Q: The target is sequestosome-1-like from Mytilus, possibly a single domain: MSLTVKAFLVKKGEEKREIRRFSVPADVSTSFSHLQEKILETYPSLKQGNFNLFWTDPDGDQIAFSTDKELTEALGFVENGVFKIKIKETKREDCEQEK

The starting nanobody, numbered sequentially like the target, is: QVQLVESGGGLVQAGDSLRLSCAASGRSIDRYIMAWFRQAPGKEREFVAAINALLDRTYYADSVRGRFTISKDNAKNTVNLRMNSLKSEDTAIYYCAAIAVFGFRRAIRYGNDPYWGQGTQVTVSS

Predicted structure:
């Protein structure tokens, strides 16, 4: 069994989204670091530490997550085996201190 | 790939208590929702209890609520089911299951889960 992740990359100043899908094996689906690695593989333009992740709860709120526990909470709301996430890039000034 | 081995089943009298244990290997139980299901002769496998070990959340079928307690031991990587006030209708093969968090609702409703133990028999005589 695997989780399908549908990711929406939202770039600053653009209405267009870069939408991609990828699979995560069930036994690592609660690993936040594994999810980050898959995102970096899927979106070559992204750099580690230069984006934040969000999911949308039943109230329609965008909820940030960055830990195994927060990811596990979000996965409990998945109904159809598809986990939808939004990826928001951080500002370039915030990235100058790191490669 | 998680492997599950149940133990603790046996023959008991109505009103007795029994403790089942499920030893997991290959993966931490924190990666799954750990559950017990049971199957009586001639019936479909039914949900009994579950624990989301990372979030410390427990779930129970109405037929066992207040009588059964699911718990975890992360150090031993085990999940336990304490069964009190046993009834003859509790007679079944009890199965341990490891369920992907994103598949939990389907597992409870339809009984389709990625990893099962071999089962342990519980027989309650009146």
């Amino acid at each position: 069994m695997s989780l399908t992740v549908k990711a929406f990359l939202v770039k600053k100043g653009e209405e267009k989204r870069e939408i991609r899908r990828f699979s995560v094996p069930a036994d690592v689906s609660t690993s936040f670091s594994h999810l980050q690695e898959k995102i970096l593989e899927t979106y070559p333009s992204l750099k580690q530490g230069n984006f934040n992740l969000f999911w949308t709860d039943p109230d329609g709120d965008q909820i940030a997550f960055s830990t195994d526990k927060e990811l596990t909470e979000a996965l409990g709301f998945v109904e159809n085996g598809v986990f939808k996430i939004k990826i928001k890039e951080t500002k370039r000034e915030d990235c100058e201190q790191e490669k | 790939q998680v492997q599950l081995v149940e133990s603790g089943g046996g023959l008991v009298q109505a009103g007795d208590s029994l403790r089942l244990s499920c030893a997991a290997s290959g993966r931490s139980i924190d990666r799954y929702i750990m559950a017990w299901f049971r199957q009586a002769p001639g019936k479909e496998r039914e949900f009994v209890a579950a624990i989301n070990a990372l979030l410390d959340r427990t779930y129970y079928a109405d037929s066992v609520r207040g009588r059964f307690t699911i718990s975890k031991d992360n150090a031993k990587n085990t999940v336990n089911l304490r069964m009190n006030s046993l009834k003859s209708e509790d007679t079944a093969i009890y199965y341990c299951a490891a369920i992907a968090v994103f598949g939990f609702r389907r597992a409870i409703r339809y009984g389709n889960d990625p990893y099962w133990g071999q089962g342990t028999q519980v027989t309650v005589s009146s």

A: All structures and binding effects here are computed, not measured.

Q: Round 1 is V101P+G103L, in CDR3. Val101 packs against the target's Thr30, Thr72 and Leu75; Gly103 has no steady contact. Would this variant be predicted to bind less well than the start?

A: No, better, so it becomes the reference. Pro101 keeps both threonine contacts but loses Leu75, while Leu103 reaches the target's Met1. Proline may stiffen the loop and leucine add hydrophobic contact, but their contributions cannot be separated.

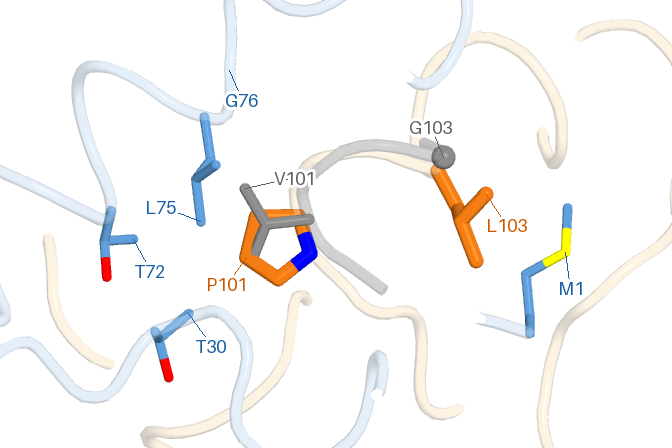
V101P+G103L near target Met1, Thr30 and Thr72, with old side chains gray, new ones orange and target residues blue. Dashes in these pictures mark polar contacts in a single prediction; only those that persist from model to model count as bonds in the text.

Q: Round 2 is R31H+Y32F+L54F+N112S. In CDR1, Arg31 and Tyr32 hydrogen-bond to target Asp27; CDR2's Leu54 rests on target Asp68 and Lys69; Asn112 makes no lasting contact. Tighter or looser predicted binding?

A: Much looser. His31 only grazes target Thr30, Phe54 shifts to Thr72, and Phe32 and Ser112 hold nothing. Losing both hydrogen bonds probably contributes.

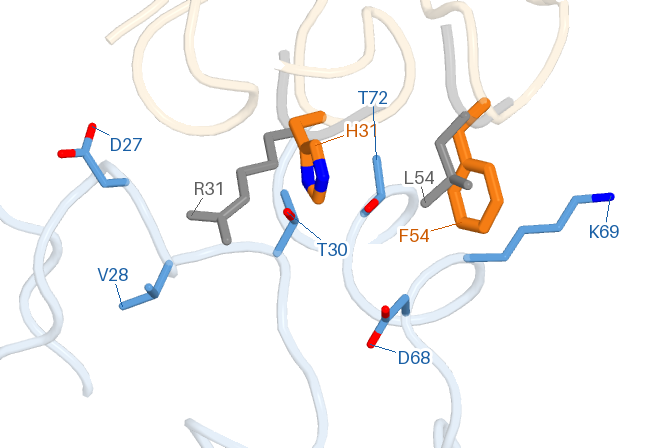
L54F and R31H beside target Asp27, Thr30, Asp68 and Thr72.

Q: Round 3, L54Q+P101I, replaces the residues touching target Asp68 and Lys69, and Thr30 and Thr72, respectively. Is it predicted to be harmful or helpful?

A: Very harmful, apparently. Gln54 hydrogen-bonds to both threonines, and Ile101 adds Leu75. These gains may not repay leaving Asp68 and Lys69 and giving up proline's rigidity.

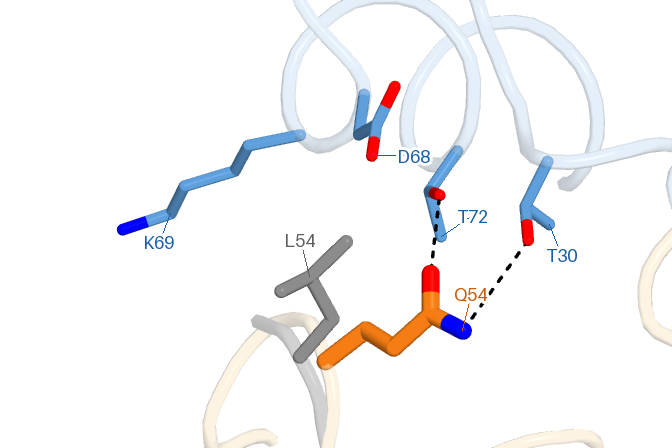
L54Q with target Thr30, Asp68, Lys69 and Thr72.

Q: Round 4 is R31H+L55N+L103N+R106T. Arg31 bonds to target Asp27's backbone, Leu55 lies against the target helix at Lys69, Thr72 and Glu73, Leu103 touches Met1, and Arg106 brushes it. True or false: predicted binding weakens.

A: True, greatly. His31 and Asn55 hydrogen-bond to target Thr30 and Glu73 respectively, Asn103 stays on Met1, and Thr106 skims Glu79. Trading two leucines for polar residues plausibly sacrifices hydrophobic burial.

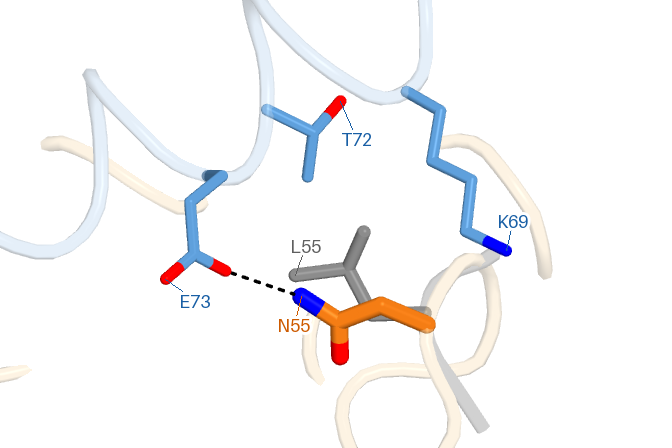
L55N with target Lys69, Thr72 and Glu73.

Q: Round 5 is R57K+F102N. Arg57 forms a salt bridge with target Glu73, and Phe102 nestles among target Ser2, Leu3, Ala26, Ser29, Leu75 and Val78. Would the modelled binding fall below the reference's?

A: Yes, far below, and no reliable placement emerges. Small, polar asparagine seems a poor filler for that largely hydrophobic pocket, though Lys57 may share the blame.

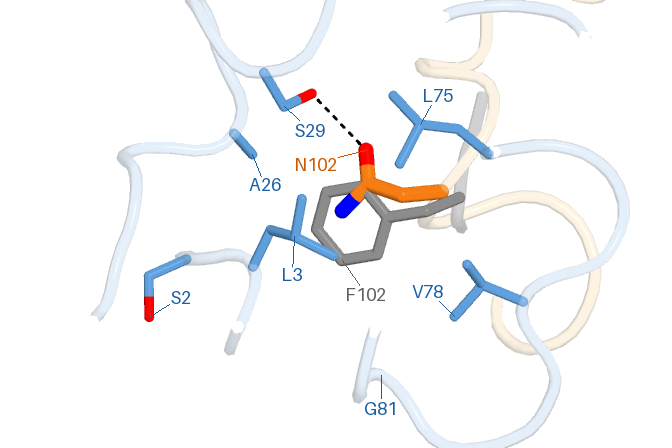
F102N amid target Leu3, Ala26, Leu75 and Val78.

Q: Round 6 is R27N+R31M+L55Y+R105F. Binder Arg27 grazes target Asp27, Arg31 bonds to its backbone, Leu55 sits on the helix, and Arg105 pairs with target Glu79. Is tighter or looser binding expected?

A: Far looser, with the binding geometry uncertain. Removing three arginines near acidic target residues probably costs electrostatic attraction.

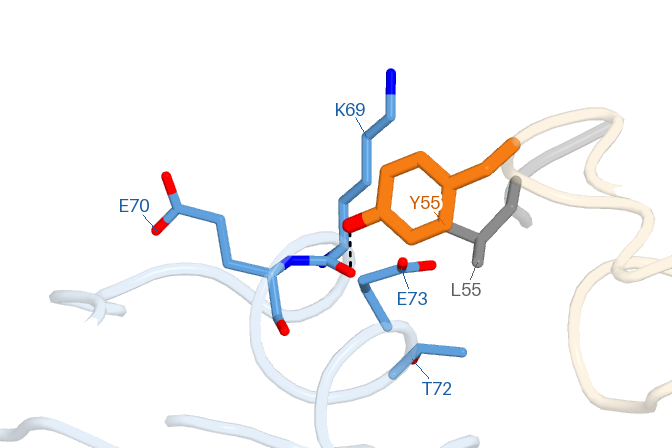
L55Y beside target Lys69, Thr72 and Glu73.

Q: Round 7, P101Q+F102Y, changes the proline on the target's threonines and the phenylalanine in its pocket. Harmful or helpful in the predictions?

A: Strongly harmful. Tyr102 keeps the pocket contacts and hydrogen-bonds to the target backbone at Ser2 and Leu3, while Gln101 adds Leu75. However, binder Leu54 loses Asp68 and Lys69, and Leu55 loses Lys69, suggesting a poorer fit along the helix.

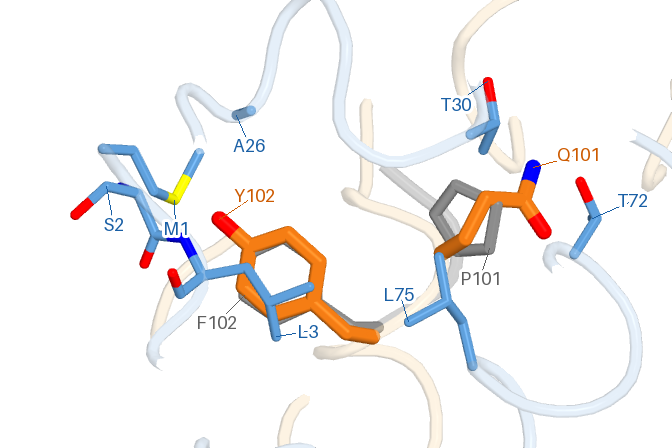
F102Y+P101Q with target Ser2, Leu3, Thr30 and Leu75.

Q: Round 8 is R31N+R57K, at the arginines holding target Asp27 and Glu73. True or false: the variant is expected to bind less tightly.

A: True, by a wide margin. Asn31 merely brushes target Asp27 and Thr30, and Lys57 hardly reaches Glu73. Lysine keeps the charge, so arginine's reach and multiple hydrogen-bond donors may matter.

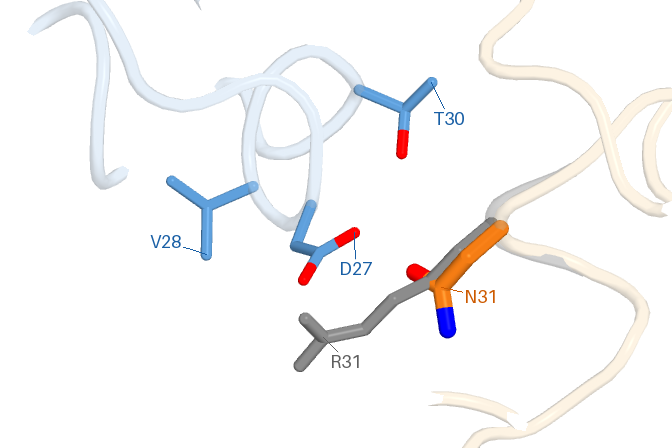
R31N near target Asp27, Val28 and Thr30.

Q: Round 9 is I33V+R106Q+N112L+D113Y. Arg106 and Asp113 graze target Met1; the others have no steady contact. Would predicted binding be weaker than the reference's?

A: No, stronger, and this becomes the reference. Gln106 skims target Glu79, and the other three make no stable contact, so the contacts do not explain the gain.

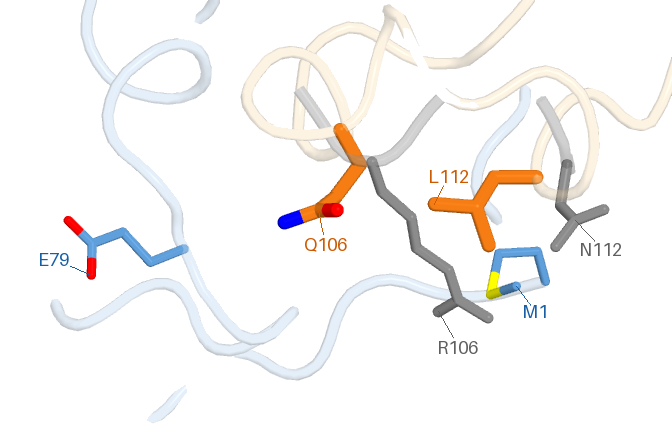
R106Q and N112L with target Met1 and Glu79.

Q: Round 10 is P101F+Q106E, at the proline on target Thr30 and Thr72 and the glutamine near Glu79. Tighter or looser, as computed?

A: Much looser, without a trustworthy bound arrangement. Phenylalanine might crowd the site, and glutamate might repel Glu79.

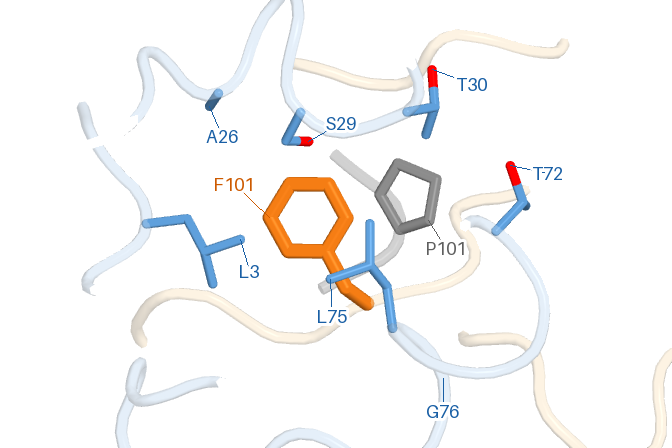
P101F among target Thr30, Thr72 and Leu75.

Q: Round 11, P101V+Q106E+L112S+P114A, changes those two residues plus two without steady target contacts. Is the predicted effect harmful or helpful?

A: Decidedly harmful. Val101 regains target Leu75; the other three hold nothing. Binder Tyr32 loses target Asp27, Ala100 loses Ala26, and Arg105 loses its bond to Gly76's backbone. Removing two prolines may loosen CDR3.

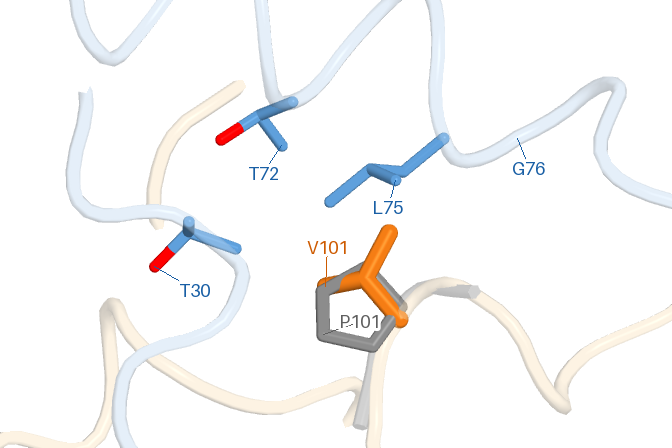
P101V with target Thr30, Thr72 and Leu75.

Q: Round 12 is A100P+G111E, in CDR3. Ala100 touches target Ala26; Gly111 has no lasting contact. True or false: modelled binding gets weaker.

A: False; it gets tighter, making this the reference. Pro100 keeps Ala26 and adds Met1, while Glu111 stays clear of the target. Binder Phe104 now meets target Gly76, and Pro114 meets Met1. Either replacement could help preshape the loop.

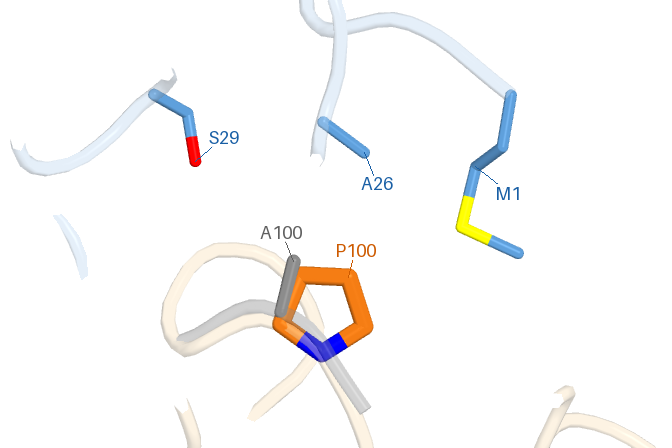
A100P beside target Met1, Ala26 and Ser29.

Q: Round 13 is L54I+F104Y. Leu54 contacts target Asp68, Lys69 and Thr72, and Phe104 rests on Gly76. Would this variant be expected to bind less well?

A: Yes, much less well. Ile54 contacts only Thr30 and Thr72, while Tyr104 keeps Gly76 and hydrogen-bonds to Glu73. Binder Pro100, Pro101 and Phe102 lose target Ala26, Thr72 and Ser2 respectively, so these modest changes may unseat CDR3.

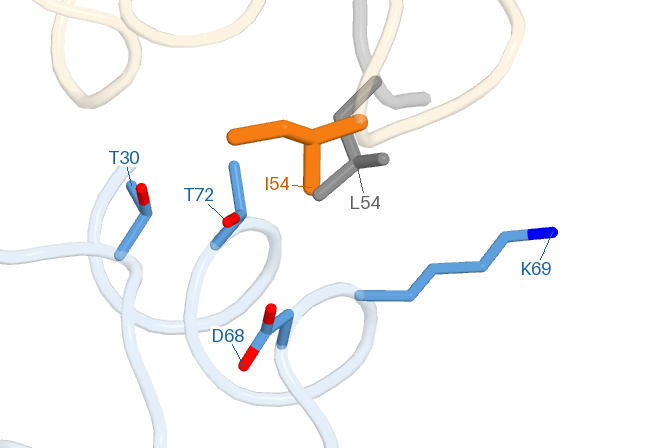
L54I with target Thr30, Asp68, Lys69 and Thr72.

Q: Round 14 is L54E+P101V+Q106R+L112M. Leu54 lies on the target helix, Pro101 on the threonines, Gln106 has no steady partner, and Leu112 brushes Met1. Tighter or looser by prediction?

A: Far looser, and the binder's position is unresolved. Glutamate near target Asp68 could be repelled, though three other replacements cloud the cause.

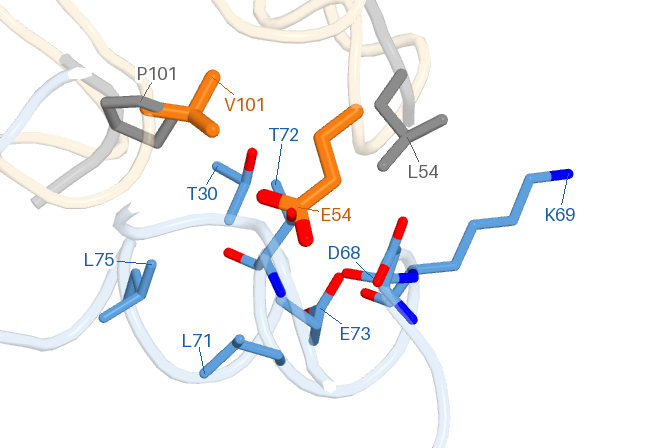
L54E and P101V overlaid near target Thr30, Asp68, Lys69 and Thr72.

Q: Round 15 is F102Y+L103D. Phe102 fills the target pocket, and both residues touch Met1. Harmful or helpful for computed binding?

A: Severely harmful, with no dependable model of the complex. Burying a hydroxyl and placing a charge against methionine could both be costly.

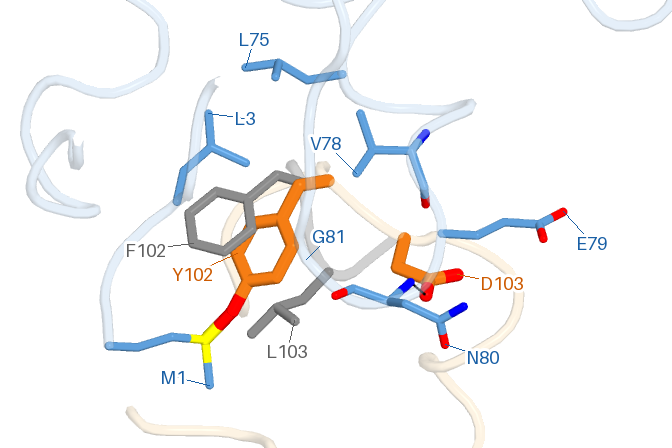
F102Y+L103D near target Met1, Leu3, Leu75 and Val78.

Q: Round 16 is N52H+L54R+P100F+P114I. Asn52 grazes target Thr72, Leu54 lies on the helix, both prolines touch Met1, and Pro100 also meets Ala26. True or false: predicted binding is less tight.

A: True, far less tight, and the binder shifts. His52 contacts target Phe77, Val78 and Glu79; Arg54 pairs with Glu73; Phe100 keeps Met1 and Ala26; Ile114 loses contact. Binder Arg31 leaves Asp27, and Leu55 leaves Thr72 and Glu73. The new contacts seemingly cannot replace the old fit.

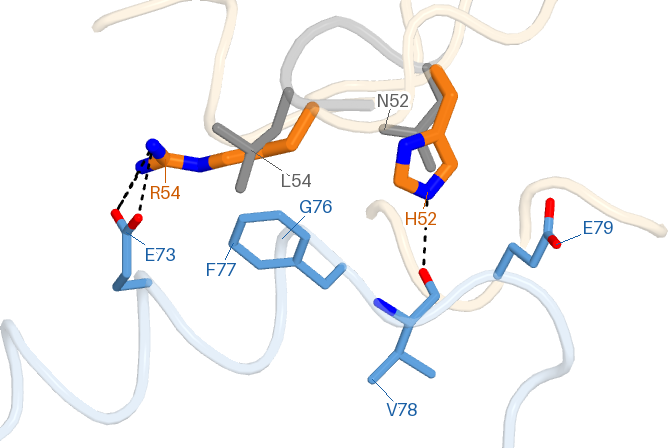
L54R and N52H overlaid near target Glu73, Phe77, Val78 and Glu79.

Q: Which design comes out best?

A: The round 12 design, carrying I33V+A100P+V101P+G103L+R106Q+G111E+N112L+D113Y. It has a confidently modelled interface and is predicted to bind far better than the start: QVQLVESGGGLVQAGDSLRLSCAASGRSIDRYVMAWFRQAPGKEREFVAAINALLDRTYYADSVRGRFTISKDNAKNTVNLRMNSLKSEDTAIYYCAAIPPFLFRQAIRYELYPYWGQGTQVTVSS

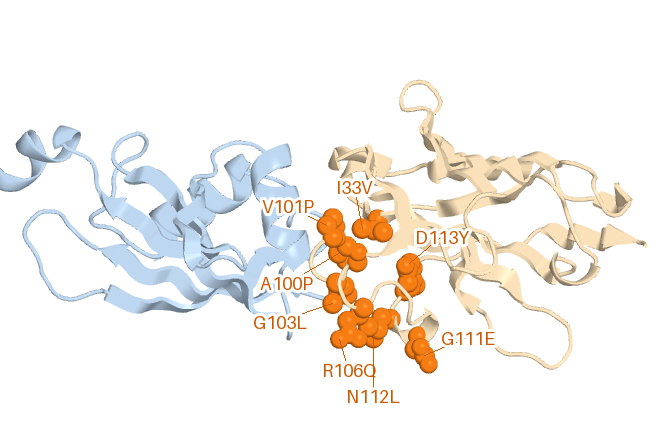
The final complex, with the target pale blue, the binder pale orange and changed side chains as orange spheres.

Q: What does this target want from a binder?

A: The predictions favor a hydrophobic, probably rigid CDR3: Phe102 in the pocket around target Leu3, Ala26 and Leu75, prolines at 100 and 101, Leu103 and Pro114 against Met1, and Phe104 on Gly76. They favor leucines at 54 and 55 along the target helix. Around these, binder Arg27 and Arg31 engage target Asp27, Arg57 pairs with Glu73, and Arg105 with Glu79.

They disfavor replacing Leu54 or Pro101, adding polar groups at 55 or 102 to 104, glutamate at 106, and losing those arginines. Extra hydrogen bonds repeatedly accompany weaker predicted binding when existing packing is lost. Since every round combines replacements, each single-position preference remains an inference.